Researcher: How does a nanobody grip a mostly helical surface where acidic side chains and lysines sit among leucines and tyrosines? It has to cover the greasy patches without stranding charges away from water. The target is a HEAT repeat domain-containing protein from Bacteroidota, possibly just one domain of it.

The target sequence: MIHEIRKQLIDLARSKTTWSYSQLNNQLQLNLNFDDPSHRKLIGEWLGDISLHEYEKERPLLSALIIHKGKDKEQGDGFYKLCQDIYNKNWEDLKANKKFEIEKITECFAFWKDNDNYKKFKEDF

The starting nanobody: QLQLVESGGGLVQAGGSMRLSCAASRNTEGYVVGWHRQAPGKQRELVAKIVRVFPNYADSVKGRFTISRDNTKNTVYLQMNSLKVEDTAVYYCAAHEIMEDDAYWGQGTQVTVSS

Modeller: Every structure and outcome here comes from computation, with nothing measured in the laboratory. Residues are numbered sequentially along each chain, not by an antibody scheme. All mutations are in the binder, and each round is compared with the parent sequence, the best design up to that point.

Researcher: The first round is V51→Y in CDR2, where the valine rests against the target's D85. How does it fare?

Modeller: It underperforms badly in silico. No reliable binding pose emerges, so there are no new contacts to read. One possibility is that an aromatic ring needs more room than this position offers.

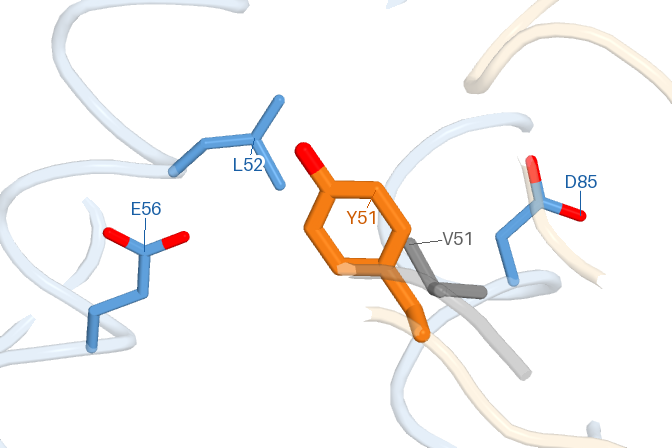
V51→Y near target L52, E56 and D85, with the old side chain in gray, the new one in orange and target residues in blue. Each close-up shows one of several predicted models, with close polar atoms joined by dashes; the text goes by what most predictions agree on, which may be fewer bonds.

Researcher: What about V51→R, putting a positive charge in place of that same contact with target D85?

Modeller: This also underperforms by a wide margin, and the complex is again too uncertain to interpret. Tyrosine and arginine are both much larger than valine, which suggests that fit matters more here than a potential charge pair. V51 stays.

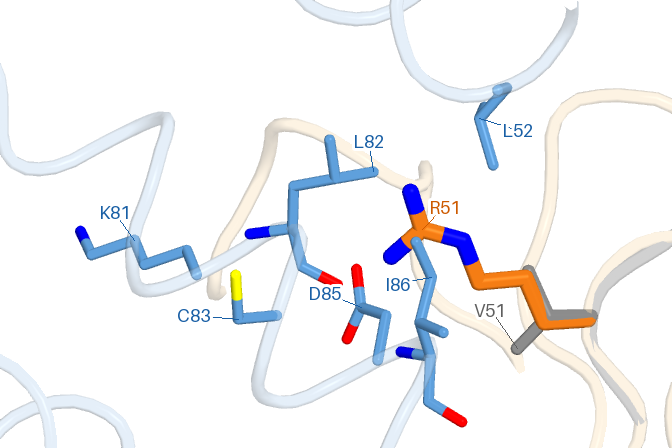
V51→R laid onto the parent's pose, with target L52, K81, L82, D85 and I86.

Researcher: In CDR3, H96→N replaces a histidine that only grazes the target's D85.

Modeller: The variant underperforms the parent sequence in silico. Asparagine grazes D85 just as histidine does, and binder R52 gains packing against target E56. These contacts don't explain the loss.

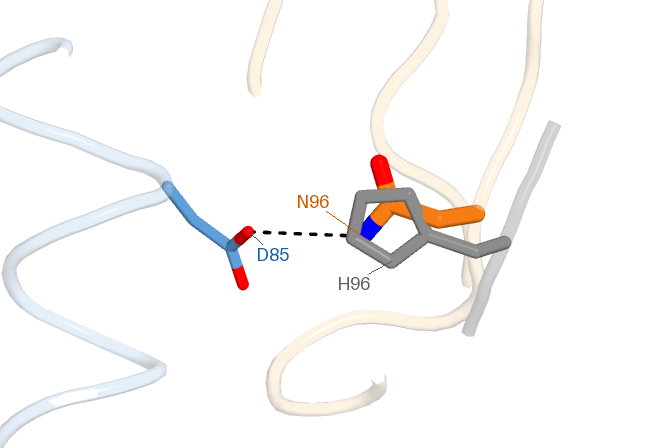
H96→N beside target D85.

Researcher: E100→Y changes a CDR3 glutamate that forms a salt bridge with target K41. What happens?

Modeller: It comes out about level in silico, and the glutamate is retained. Tyrosine lies against K41 instead of pairing with its charge. Lysine has a long hydrocarbon stem, so packing may make up for the missing salt bridge.

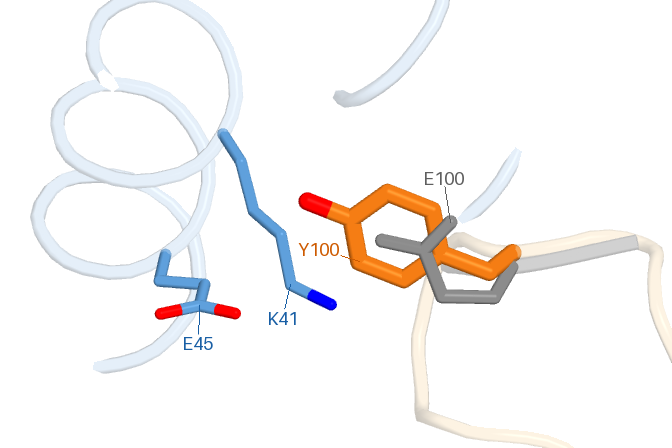
E100→Y with target K41 and E45.

Researcher: Over in CDR1, V32 leans on the target's D85. How does V32→W compare?

Modeller: In silico, it underperforms. Tryptophan packs against D85 and hydrogen-bonds to it, but its neighbours rearrange. Binder K49 gains a salt bridge to D85 while losing its bond to the target's Q84 backbone and its packing on N88. Binder V51 shifts from D85 to target L52. Accommodating the ring probably costs more than the new bonds return.

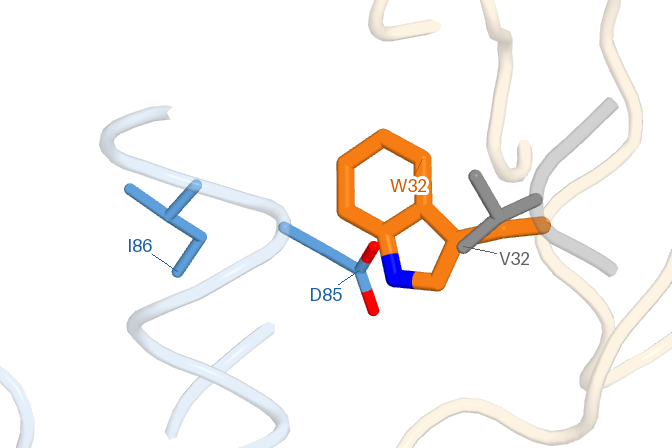
V32→W with target D85 and I86.

Researcher: And V32→R, swapping the same valine next to target D85 for a basic residue?

Modeller: That underperforms severely, and the prediction cannot place the binder with confidence. Arginine may be too long for the space. A nearby acid is no guarantee of a useful salt bridge.

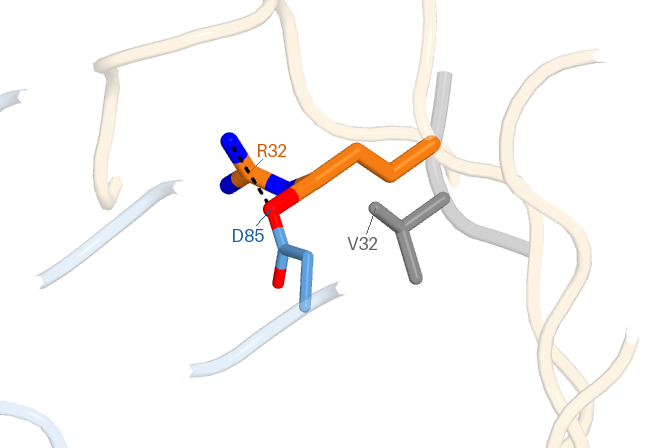
V32→R beside target D85.

Researcher: V53→T + N56→Y changes two CDR2 residues. The valine has no consistent contact, while the asparagine hydrogen-bonds to the backbone of target I86.

Modeller: The pair outperforms in silico and becomes the parent sequence. Binder Y56 packs against and hydrogen-bonds to N88 in a target loop, while T53 brushes target E56. Elsewhere, binder R52 gains packing on E56, and binder H96 bonds to target D85. The ring's broader contact may help, but neither mutation can be credited alone.

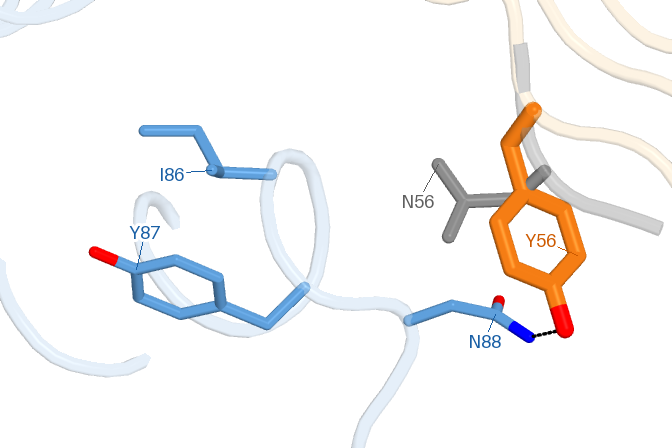
N56→Y with target I86, Y87 and N88.

Researcher: Next is M99→R in CDR3. Methionine nestles against target G48, G78, K81 and L82, and its backbone hydrogen-bonds to D85.

Modeller: The result is essentially a tie in silico, so M99 remains. Arginine keeps the G78, K81 and L82 contacts and the backbone bond, trading G48 for a hydrogen bond to the backbone of target G44. Its long aliphatic stem apparently stands in for methionine.

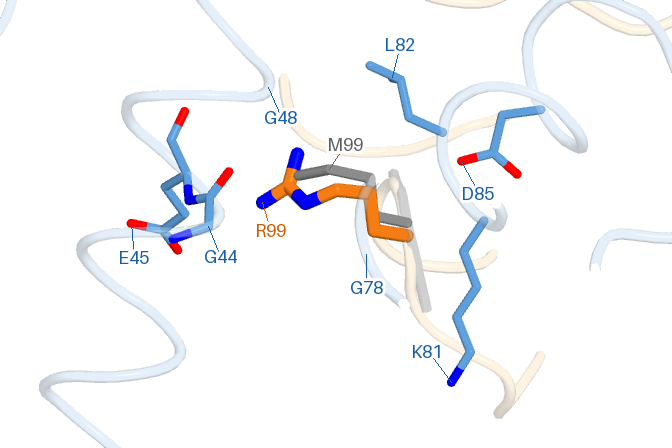
M99→R among target G44, G48, G78, K81, L82 and D85.

Researcher: What about E97→L + I98→V in the same loop? The glutamate pairs with target K41 but sits near the like-charged E45, and the isoleucine touches target L52.

Modeller: Together they underperform heavily in silico. L97 lies against E45 with no salt bridge to K41, and V98 contacts target G48, L52 and L82. Binder M99 picks up target G44 and L47 but loses K81 and its backbone bond to D85. The lost charge pair or a displaced loop could be responsible, and the two mutations cannot be separated.

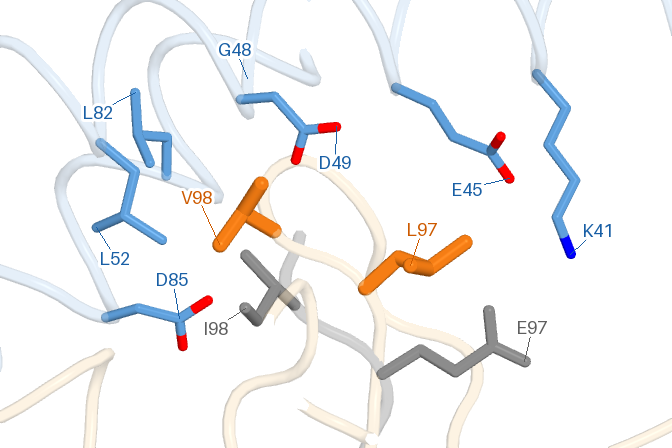
E97→L + I98→V with target K41, E45, G48, L52 and L82.

Researcher: F54→V shrinks a CDR2 side chain that lies against the target's Y55 and E56. What does that do?

Modeller: It outperforms the parent sequence in silico and is carried forward. Valine still reaches both residues, and binder T53 now hydrogen-bonds to E56 through both backbone and side chain. Removing the ring plausibly lets the loop settle, so the benefit may come through a neighbour.

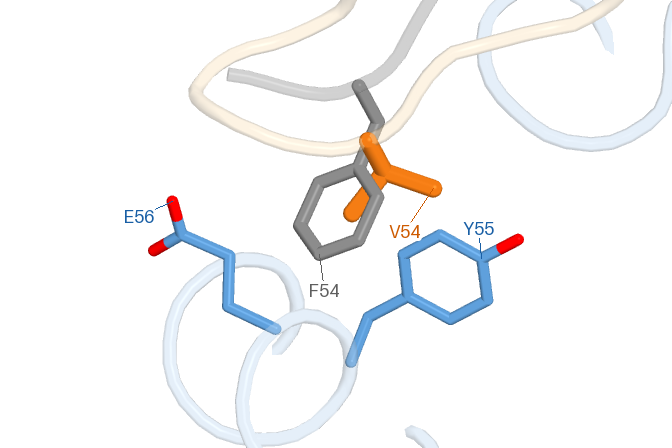
F54→V with target Y55 and E56.

Researcher: Consider E29→D + M99→G. E29, in CDR1, has no regular partner, while M99 has its spread of contacts with target G48, G78, K81, L82 and D85.

Modeller: This variant underperforms by a long way. D29 also makes no lasting contact, and G99 keeps only the backbone bond to D85. Lost packing and a floppier loop are the likely causes, consistent with long arginine being tolerated at 99, though a contribution from D29 cannot be excluded.

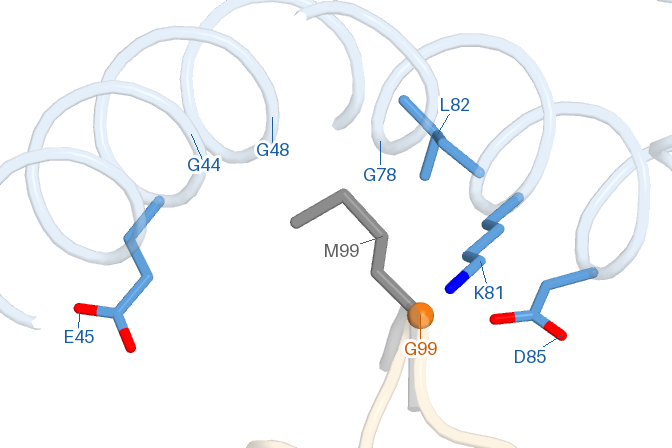
M99→G among target G48, G78, K81, L82 and D85.

Researcher: V32→T keeps the shape of the valine that sits against target D85, but exchanges a methyl for a hydroxyl.

Modeller: Threonine underperforms in silico. It makes only glancing contact with D85 and gains no hydrogen bond to it. The position seems to depend on nonpolar character as well as size.

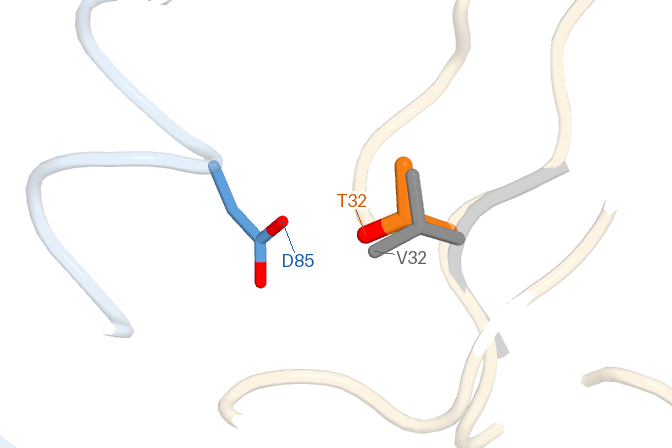
V32→T beside target D85.

Researcher: How about R52→Y + H96→P? In the current parent sequence, the CDR2 arginine forms salt bridges with target D49 and E56 and packs against L52 and E56. The histidine only skims target D85.

Modeller: The combination underperforms drastically in silico, with no dependable pose. Tyrosine cannot form those salt bridges, and proline restricts the backbone and might bend CDR3. Either could account for the result.

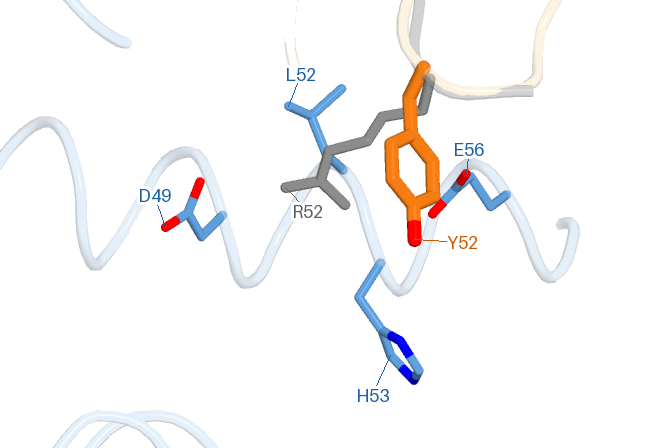
R52→Y laid onto the parent's pose, with target D49, L52, H53 and E56.

Researcher: I98→D puts an acid where isoleucine meets the target's L52. What is the prediction?

Modeller: It underperforms the parent sequence. Aspartate still touches L52 but lies near the negative charge of target D49. Binder M99 loses its K81 contact and its backbone bond to D85. Binder V51 gains target Y55, and D101 gains contacts with target K81 and Q84, but these seem not to offset the repulsion and the disturbed loop.

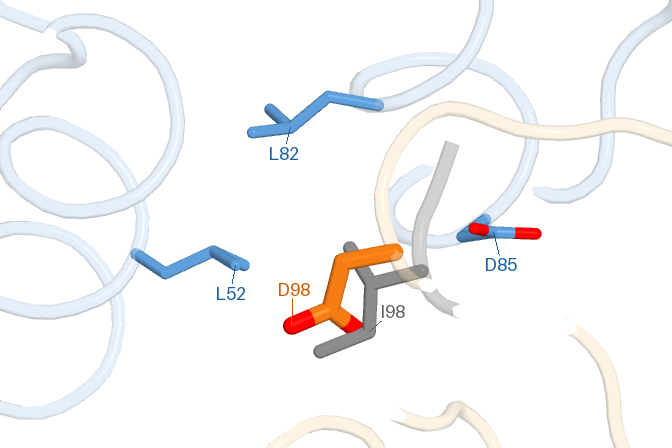
I98→D with target L52, L82 and D85.

Researcher: And V32→S, with a small polar residue replacing the valine against target D85?

Modeller: Serine underperforms sharply in silico and holds no stable contact with the target. Packing fades from valine through threonine to serine, and the outcomes follow. With tryptophan and arginine also behind, a compact hydrophobic residue looks like the best fit.

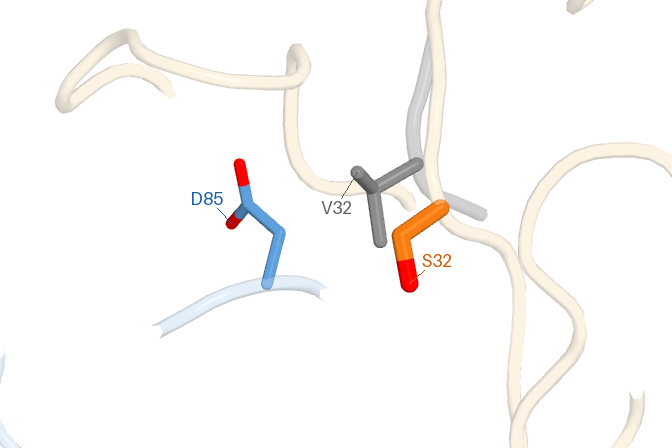
V32→S beside target D85.

Researcher: K49→Y + T53→A alters CDR2. The lysine hydrogen-bonds to the target's D85 backbone and to N88, which it also lies against. The threonine has its bonds to target E56.

Modeller: In silico, this underperforms greatly. Y49 packs against D85 and N88 and still bonds to the target backbone. A53 retains only the backbone bond to E56, and binder V54 loses touch with that glutamate. The missing hydroxyl, the missing positive charge or both may be to blame.

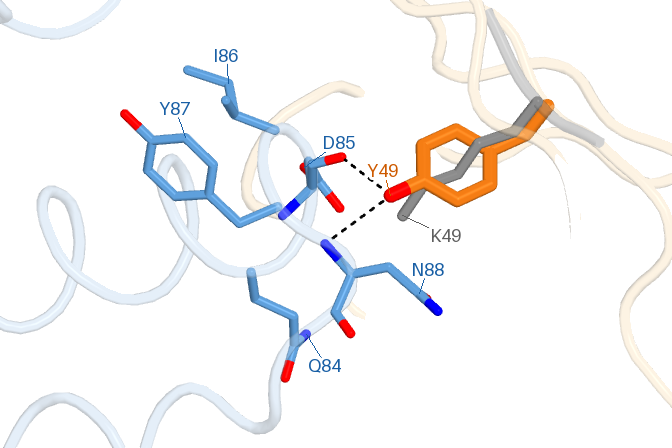
K49→Y with target Q84, D85, I86, Y87 and N88.

Researcher: D101→L replaces a CDR3 aspartate that forms a salt bridge with target K81 in the starting design, but hardly reaches it in the parent sequence.

Modeller: Leucine outperforms in silico and joins the parent sequence. It packs against K81, presumably along the hydrocarbon stem. A poorly paired carboxylate is costly to take out of water, so a steady nonpolar contact may be worth more.

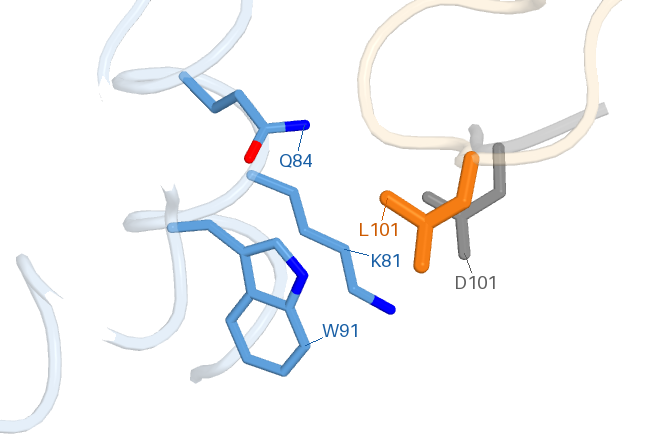
D101→L with target K81, Q84 and W91.

Researcher: What of K49→L + T53→Y? The lysine now bonds to the backbones of target Q84 and D85 as well as to N88, and the threonine still holds target E56.

Modeller: The pair underperforms by a large margin in silico. L49 scarcely reaches N88, and Y53 only brushes E56. Binder Y56 picks up a hydrogen bond to N88 that this parent lacks, but that is probably too little to replace the bonds lost at both positions. Their separate shares are unknown.

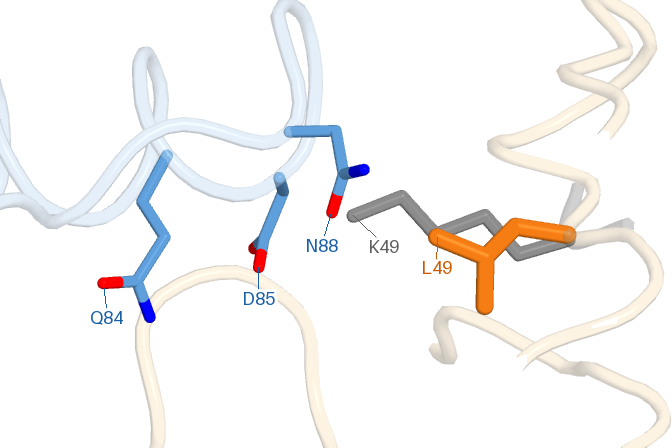
K49→L with target Q84, D85 and N88.

Researcher: R52→V changes just the arginine that bridges target D49 and E56 while lying against L52 and E56.

Modeller: It underperforms steeply in silico. Valine keeps the packing against L52 and E56, but both salt bridges disappear. Binder K49 loses its Q84 bond and N88 packing, V51 moves from target D85 to Y55, and H96 settles against D85. As a single mutation, this is clearer evidence that arginine's charge and reach probably anchor CDR2.

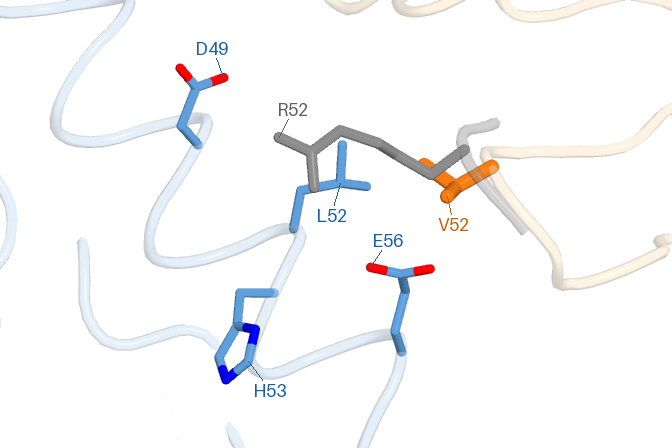
R52→V with target D49, L52, H53 and E56.

Researcher: Which design is best overall?

Modeller: The one carrying V53→T + F54→V + N56→Y + D101→L. It far outperforms the starting design in silico and its interface is predicted with confidence, although whether it really binds is unknown.

Its sequence: QLQLVESGGGLVQAGGSMRLSCAASRNTEGYVVGWHRQAPGKQRELVAKIVRTVPYYADSVKGRFTISRDNTKNTVYLQMNSLKVEDTAVYYCAAHEIMELDAYWGQGTQVTVSS

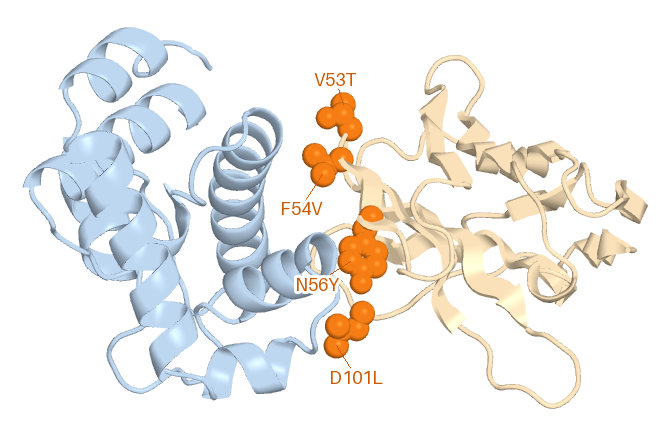
The whole final complex, with the target in pale blue, the binder in pale orange and side chains that differ from the start as orange spheres.

Researcher: So what does this target want from a binder?

Modeller: In CDR2, the predictions favor polar anchors among compact neighbours. Binder R52 spans the target's D49 and E56, and T53 adds hydrogen bonds to E56. Binder K49 donates bonds to target N88 and the Q84 and D85 backbones, with the Y56 ring against N88. The evidence for positions 49, 53 and 56 comes only from paired mutations. Valine is preferred at 54, against target Y55 and E56, and at both 51 and CDR1 position 32, against target D85.

In CDR3, they favor a long side chain at 99 to cover target G78, K81 and L82, with its backbone bonded to D85. Nonpolar residues suit 98, against target L52, and 101, against target K81. Histidine is preferred to asparagine at 96. Binder E97 and E100 pair with target K41, though tyrosine serves about as well at 100.

The predictions argue against bulky residues at 32 or 51, polar ones at 32, an acid at 98, and losing the arginine at 52. Less directly, they also caution against stripping the side chain from 99 or removing the polar groups at 49, 53 and 97.